Mutational analysis of a nanobody against a Streptomyces phosphopantetheine-binding protein

The target is a phosphopantetheine-binding protein from Streptomyces.

Target sequence: MRNGGSLSRAQFERVFHRLLTAALAAQDVPEDGTTLADAGLDSFRTLALMMDMEEEFNFLWPATTMANATRSLSVTRLREEVWDLLERGES

Starting nanobody, numbered sequentially rather than by an antibody scheme: QVQLVESGGGLAKPGGSLRLSCVATGTISNILLMGWYRQAPGKDRELVAEIFFNGSTFYADSVKGRFTISRDDAKNAVYLQMSDLKSEDTAVYYCNIISRYYEGGRRRLAQYWGQGTRVTVSS

This is the structural model for those sequences.
Amino acid sequence: MRNGGSLSRAQFERVFHRLLTAALAAQDVPEDGTTLADAGLDSFRTLALMMDMEEEFNFLWPATTMANATRSLSVTRLREEVWDLLERGES
Amino acid sequence: QVQLVESGGGLAKPGGSLRLSCVATGTISNILLMGWYRQAPGKDRELVAEIFFNGSTFYADSVKGRFTISRDDAKNAVYLQMSDLKSEDTAVYYCNIISRYYEGGRRRLAQYWGQGTRVTVSS
């Protein structure tokens, strides 16, 4: 992320998908609507991924988002939650 | 060292109740998630219930409405109240705790497992 500038959507997506595929040990991004649980992440690995995103993008997750991610949050929804937090400057 | 001490397992009849307890000993910081898993003979370990530090809970469909998870942060304990027990609930139940700590300025996760407590439901 540039100092004093905003991250482009394309740059964000590349970094997001790199972190996600690394957590899944997969070559490709899961299809839209796939939950993190259905993609194969247990609660520990889901929390680890979310902490990696906090560190990479320099923000903190709301507690309710963390709880939802381990059960029902889709990959698509997670991506948009991170993007929304970055657009609002909430960290 | 952190150790999880489980108790409360045993033999129950269908329709009966048991209360599982799990207490963490030692120094443990920033517990994010506490939960119960189970493994029946010949099957994979499965999540039964978990509870976040903010009180949010999740239950597997097979136990929803019959089991209740709770936590006591002062004791670093998690409980599973099991009611209306069925033969399908027969398994070894494992306590799981996930905590966050800092090492070298970086956030880390630690995961702890109990040794398991046996629950047998038979008529």

All structures and effects on binding described here are computational predictions, and none has been confirmed by experiment.

The first mutant combines I98→P and L109→I in CDR3. In the starting design, I98 rests against target S43, F44 and L47, while L109 covers target F44, L47, A48 and M51. Predicted binding is greatly diminished, and the starting design remains the parent, meaning the best design so far. The mutant cannot be placed reliably on the target. Proline may distort the backbone and isoleucine may fit the hydrophobic helix face poorly, but their effects cannot be separated.

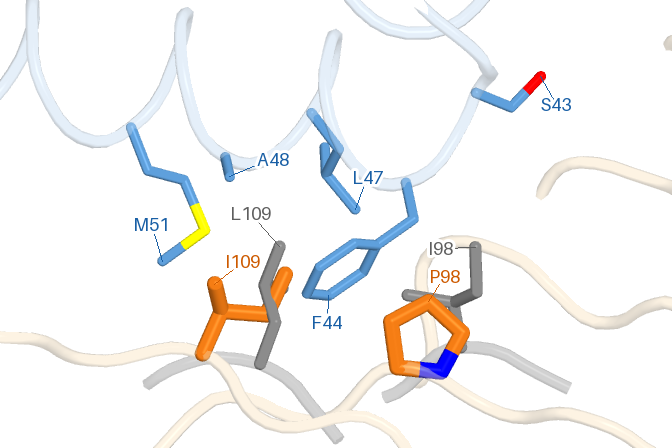
Close-up of I98→P and L109→I with target S43, F44, L47, A48 and M51, showing old side chains in gray, new ones in orange and target residues in blue. Each close-up shows one of several predicted models, with close polar atoms joined by dashes; a bond that most other predictions lack is treated as absent in the text.

N54→A shortens a CDR2 residue that touches target A63. The mutation seems to diminish predicted affinity and is dropped. A54 lies against target A67 instead, binder L32 and F52 gain contacts with target L47 and A69 respectively, and binder F53 leaves target A63. The new contacts apparently do not make up for those lost.

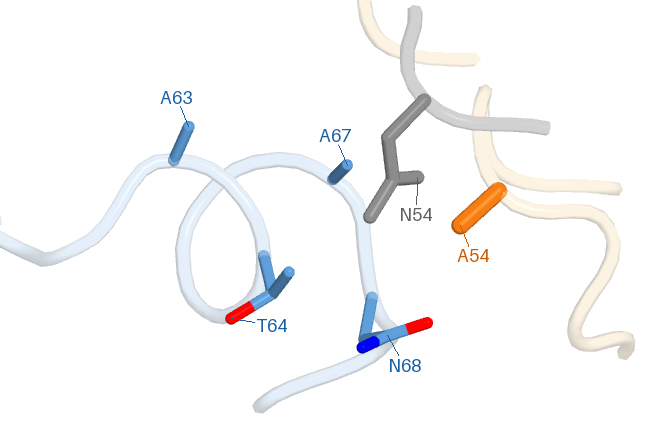
Close-up of N54→A with target A63, T64, A67 and N68.

E50→Y, F52→Y and F58→E are made together in CDR2. E50 hydrogen-bonds to target S43 and forms a salt bridge with target R71, F52 contacts target L47, M66, A67 and T70, and F58 lies against target R71. In terms of predicted binding, the mutant is a large step backward from the parent. No dependable complex emerges. Losing the glutamate's charge pairing is a plausible cause, although either accompanying mutation could contribute.

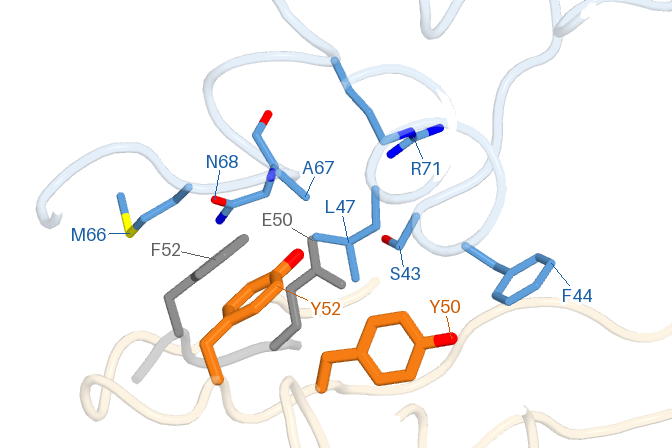
Close-up of E50→Y and F52→Y with target residues including S43, L47, M66, A67 and R71.

L33→M alters a CDR1 residue that only grazes target S43 and L47. In modelled binding, it leaves the nanobody inferior to the parent. M33 retains just a marginal contact with target S43. Such small differences explain little, though flexible methionine may support the loop less well than leucine.

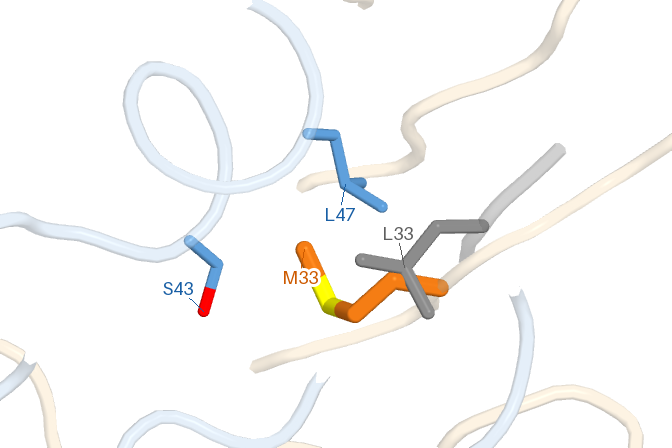
Close-up of L33→M with target S43 and L47.

L32→D and R100→Y replace a CDR1 leucine that brushes target M66 and a CDR3 arginine that lies on target M51. This mutant is predicted to bind about equally well, and the parent is retained. D32 lightly touches target L47 and M66, Y100 has no stable contact, and binder I98 leaves target S43. Gains elsewhere may compensate: binder F53 meets target A67, R107 hydrogen-bonds to the backbone of target W61, and R108 forms a salt bridge with target E55.

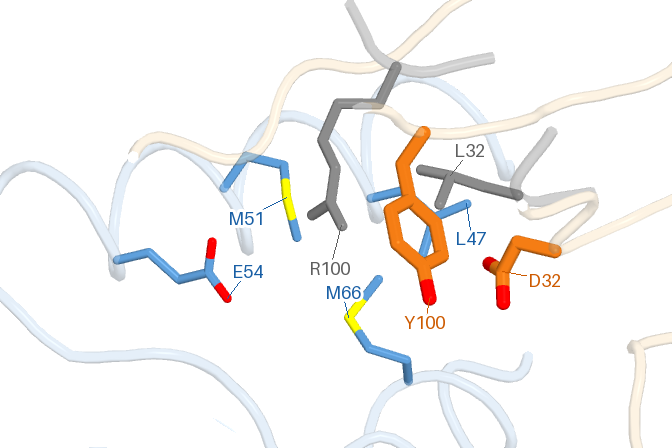
Close-up of L32→D and R100→Y with target L47, M51, E54 and M66.

L33→W, N54→L and R106→A span all three CDRs. L33 sits just within reach of target S43 and L47, N54 contacts target A63, and R106 forms a salt bridge with target E55. With these mutations, predicted binding suffers severely. The nanobody finds no well-defined position on the target. Crowding by tryptophan, altered CDR2 packing and the missing charge are all possible reasons.

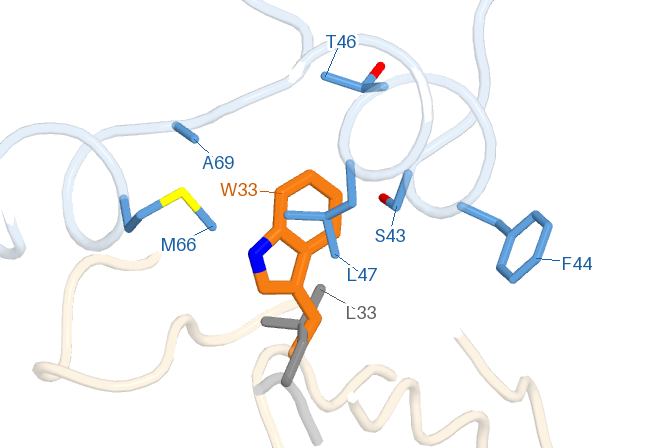
Close-up of L33→W with target S43, F44, T46, L47, M66 and A69.

Here F52→N, R100→L and A110→G are examined. F52 lies across target L47, M66, A67 and T70, R100 contacts target M51, and A110 grazes target F44. Predicted binding is enhanced, and this mutant becomes the parent. N52 sits loosely beside target A67 through T70, L100 keeps the contact with target M51, and G110 makes no lasting contact. Binder F53 moves from target A63 to A67, binder N54 hydrogen-bonds to target N68, and binder L32 reaches target L47. The smaller residue at 52 may let CDR2 settle differently, and leucine suits a methionine partner, but no single mutation can be credited.

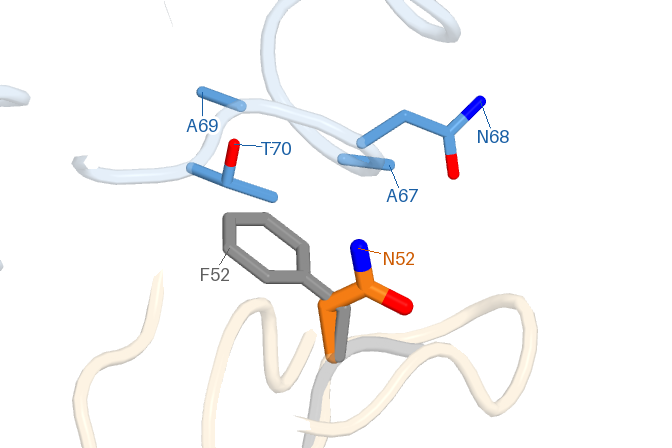
Close-up of F52→N with target A67, N68, A69 and T70, the old binder superimposed on the new pose.

F58→V and L100→K change a phenylalanine that now only skims target R71 and a leucine resting on target M51. The pair appears to diminish predicted affinity and is not kept. V58 has no persistent contact, and K100 scarcely reaches target M51. A charged lysine may suit this nonpolar site poorly, although arginine packs there in the starting design and F58→V may share responsibility.

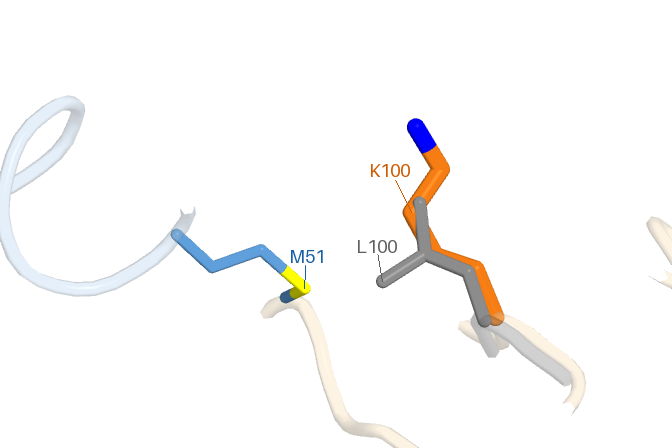
Close-up of L100→K with target M51, the old binder superimposed on the new pose.

L33→F, R107→I and R108→N are introduced together. R107 forms a salt bridge with target E54, whereas L33 and R108 only brush target S43 and M51, respectively. In terms of computed binding, this is a major step backward. No reliable binding mode is found. Isoleucine cannot pair with the glutamate, and an aromatic ring at 33 may be too bulky, so the loss could have several sources.

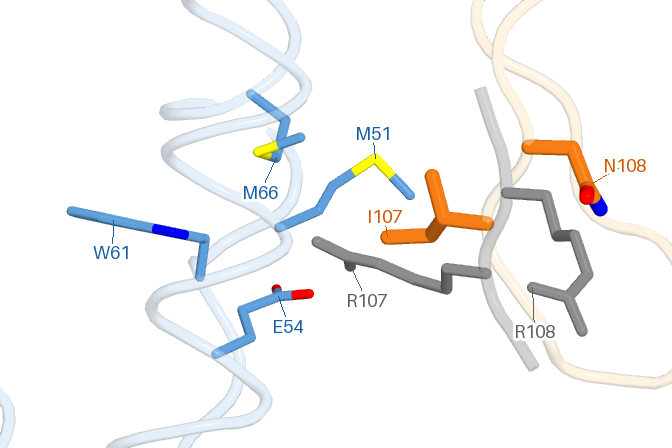
Close-up of R107→I and R108→N with target M51, E54, W61 and M66.

L109→W enlarges the residue seated among target F44, L47, A48 and M51. It is expected to make the nanobody a far poorer binder than the parent. The complex no longer has a trustworthy arrangement. Since tryptophan is also hydrophobic, this single mutation suggests that size and shape matter at this site.

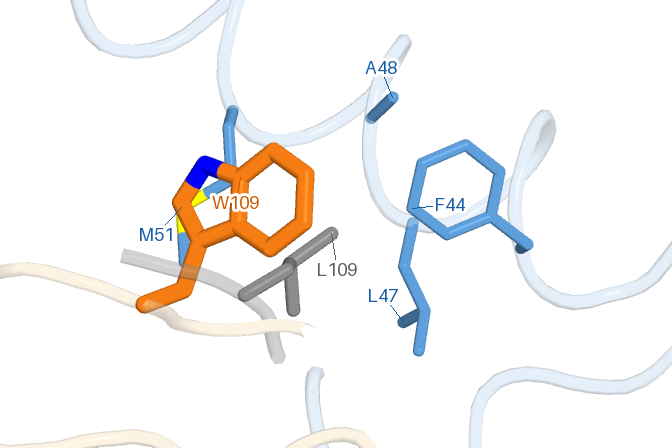
Close-up of L109→W with target F44, L47, A48 and M51.

R107→Y replaces the arginine paired with target E54. The mutant is predicted to bind much more weakly than the parent. Y107 makes only glancing contact with target M51, and the salt bridge is gone. With no other mutation present, the result points to that charge pair as an important anchor.

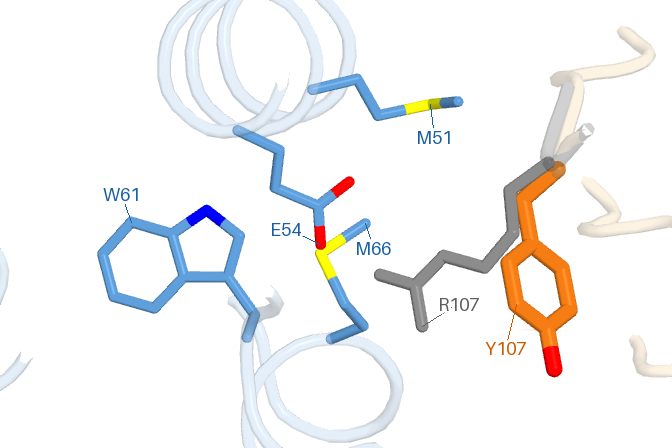
Close-up of R107→Y with target M51, E54, W61 and M66.

L33→I moves the branch point of a side chain that lightly touches target S43. With this mutation, predicted binding improves, and the mutant becomes the parent. I33 grazes both target S43 and L47, a change too small to explain the gain clearly. Because methionine fares worse than leucine in the starting design, shape probably matters more than hydrophobicity alone, and β-branching may steady the local backbone.

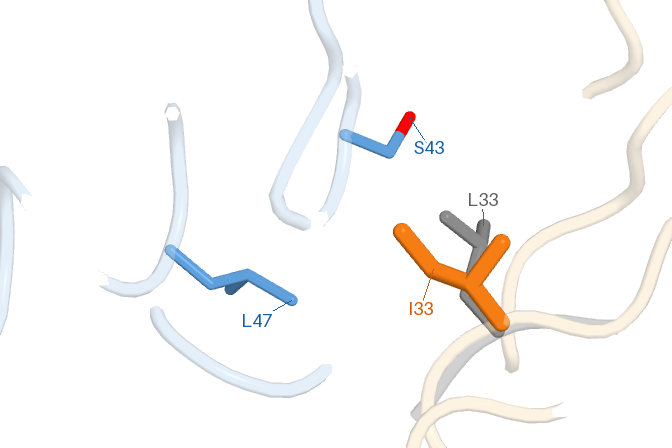
Close-up of L33→I with target S43 and L47.

Here I33→A, N52→H and R107→S are examined. In the parent, I33 skims target S43 and L47, N52 hydrogen-bonds to the backbone of target A69, and R107 pairs with target E54. Predicted binding is diminished, and the parent stands. A33 loses touch with the target, H52 leans on target T70 without the backbone bond, and binder N54 separates from target N68. S107 contacts target M51 and hydrogen-bonds to target E54, binder R106 bonds to the backbone of target E54 and F59, and binder L100 shifts from target M51 to M66. The new polar contacts may cushion the loss of the salt bridge, which would explain a milder decline than with R107→Y.

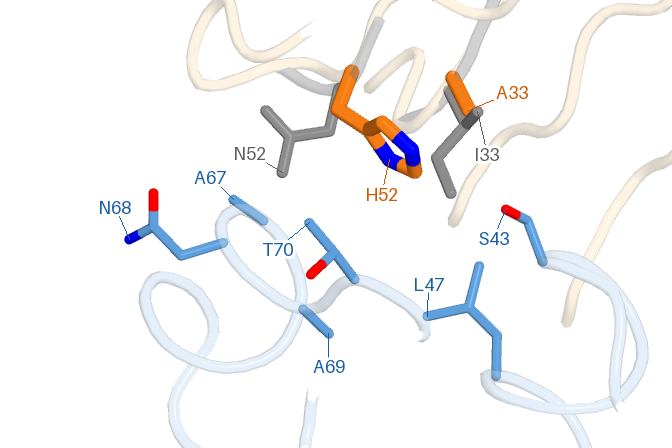
Close-up of I33→A and N52→H with target S43, L47, A67, N68, A69 and T70.

F53→M and F58→V remove two CDR2 rings, the first resting on target A67 and the second just reaching target R71. The pair seems to enhance predicted affinity and is carried forward. M53 stays on target A67, and V58 brushes target T70 and S72. Binder L32 gains contact with target M66, and framework Y37 hydrogen-bonds to target R71. Slimmer side chains may allow closer seating. F58→V also occurs in the unfavorable pair with L100→K, so its own contribution is uncertain.

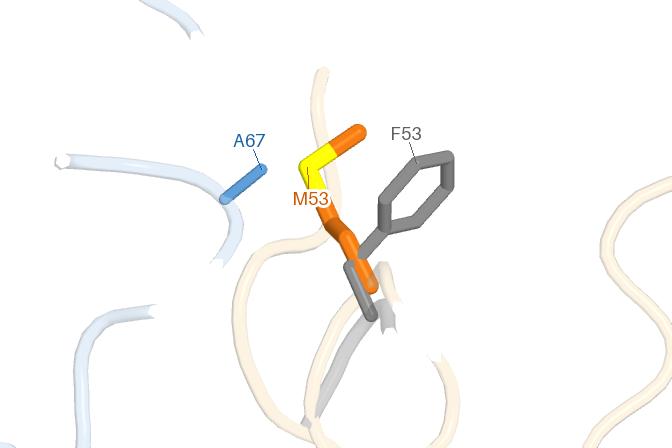
Close-up of F53→M with target A67.

N52→L, L100→V and Q111→S are made together. N52 now hydrogen-bonds to the backbone of target N68 and A69, L100 contacts target M51, and Q111 lies against target F44. In terms of predicted binding, the mutant falls far behind the parent. L52 touches target N68 and T70, V100 has no stable partner, and S111 stays on target F44. Binder R107 gains contact with target M51, but target R71 loses its hydrogen bond to binder Y37 and its salt bridge to binder E50, and binder I98 leaves target L47. A leucine side chain cannot hydrogen-bond and valine has a shorter reach, which together may unsettle the wider interface.

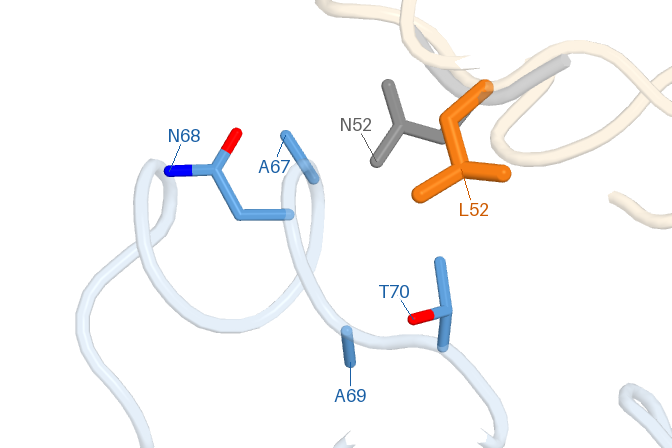
Close-up of N52→L with target A67, N68, A69 and T70.

N54→A is combined with S56→G and R106→K. N54 contacts target A67 and N68 and hydrogen-bonds to the latter, while neither S56 nor R106 engages the target consistently. In modelled binding, the mutant is superior to the parent and replaces it. A54 keeps both neighbors and forms a backbone-to-backbone hydrogen bond with target A67, while G56 and K106 remain unengaged. N54→A alone is unfavorable in the starting design, so its effect may depend on the remodelled CDR2 or on flexibility from G56, or the gain may come from the other mutations.

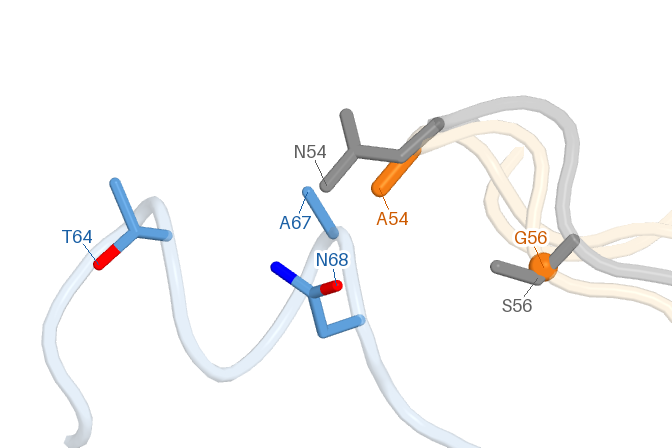
Close-up of N54→A and S56→G with target T64, A67 and N68.

V58→H, I98→M and L109→H are introduced together. V58 grazes target T70, R71 and S72, I98 contacts target S43, F44 and L47, and L109 covers target F44, L47, A48 and M51. The mutant is predicted to bind far worse and is dropped. H58 only brushes target R71, M98 keeps the isoleucine's partners, and H109 loses target L47. Binder L100 gains target M66, but the hydrogen bonds from binder Y37 to target R71 and from binder N52 to target N68 disappear. A polar ring on the hydrophobic helix face is a likely cause, though it is not isolated here.

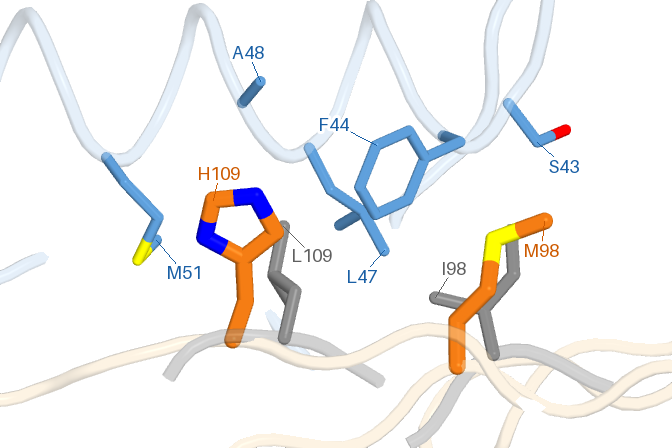
Close-up of I98→M and L109→H with target S43, F44, L47, A48 and M51.

The best design carries L33→I, F52→N, F53→M, N54→A, S56→G, F58→V, R100→L, R106→K and A110→G. It is predicted to bind far better than the starting nanobody, and its interface is modelled with confidence.

Final sequence: QVQLVESGGGLAKPGGSLRLSCVATGTISNILIMGWYRQAPGKDRELVAEINMAGGTVYADSVKGRFTISRDDAKNAVYLQMSDLKSEDTAVYYCNIISLYYEGGKRRLGQYWGQGTRVTVSS

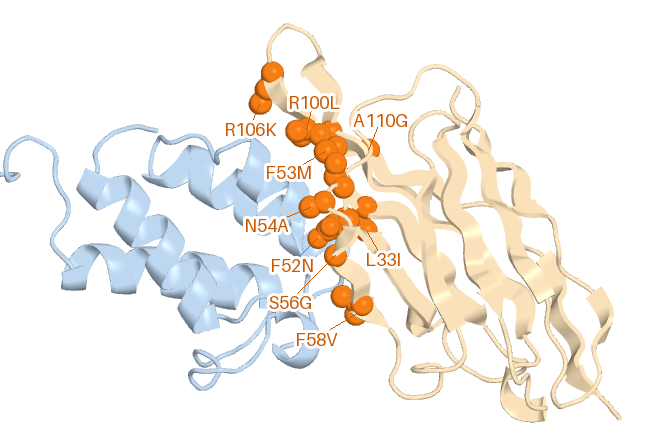
The final complex, with the target in pale blue, the binder in pale orange and side chains that differ from the start as orange spheres.

The predictions favor a binder that covers the target's helical patch of F44, L47, A48 and M51 with medium-sized aliphatic side chains. Binder I98 and L109 form the center, with L100 on target M51, L32 and I33 on target L47, and Q111 beside target F44. Charged residues flank this patch: binder R107 pairs with target E54, and binder E50 engages target S43 and R71, the latter also held by framework Y37. Along target A67 to A69, the favored CDR2 has a small polar residue, N52, bonding to the target backbone, while binder M53 and A54 add main-chain hydrogen bonds.

Single mutations support isoleucine over leucine or methionine at binder position 33 and argue strongly against tryptophan at 109 or tyrosine at 107. Combined mutations suggest, less directly, avoiding aromatic residues at 33, loss of the glutamate at 50, leucine or histidine at 52, proline at 98, and lysine or valine at 100. Every mutant that replaces binder L109 is predicted to bind far worse, so leucine is the favored residue there.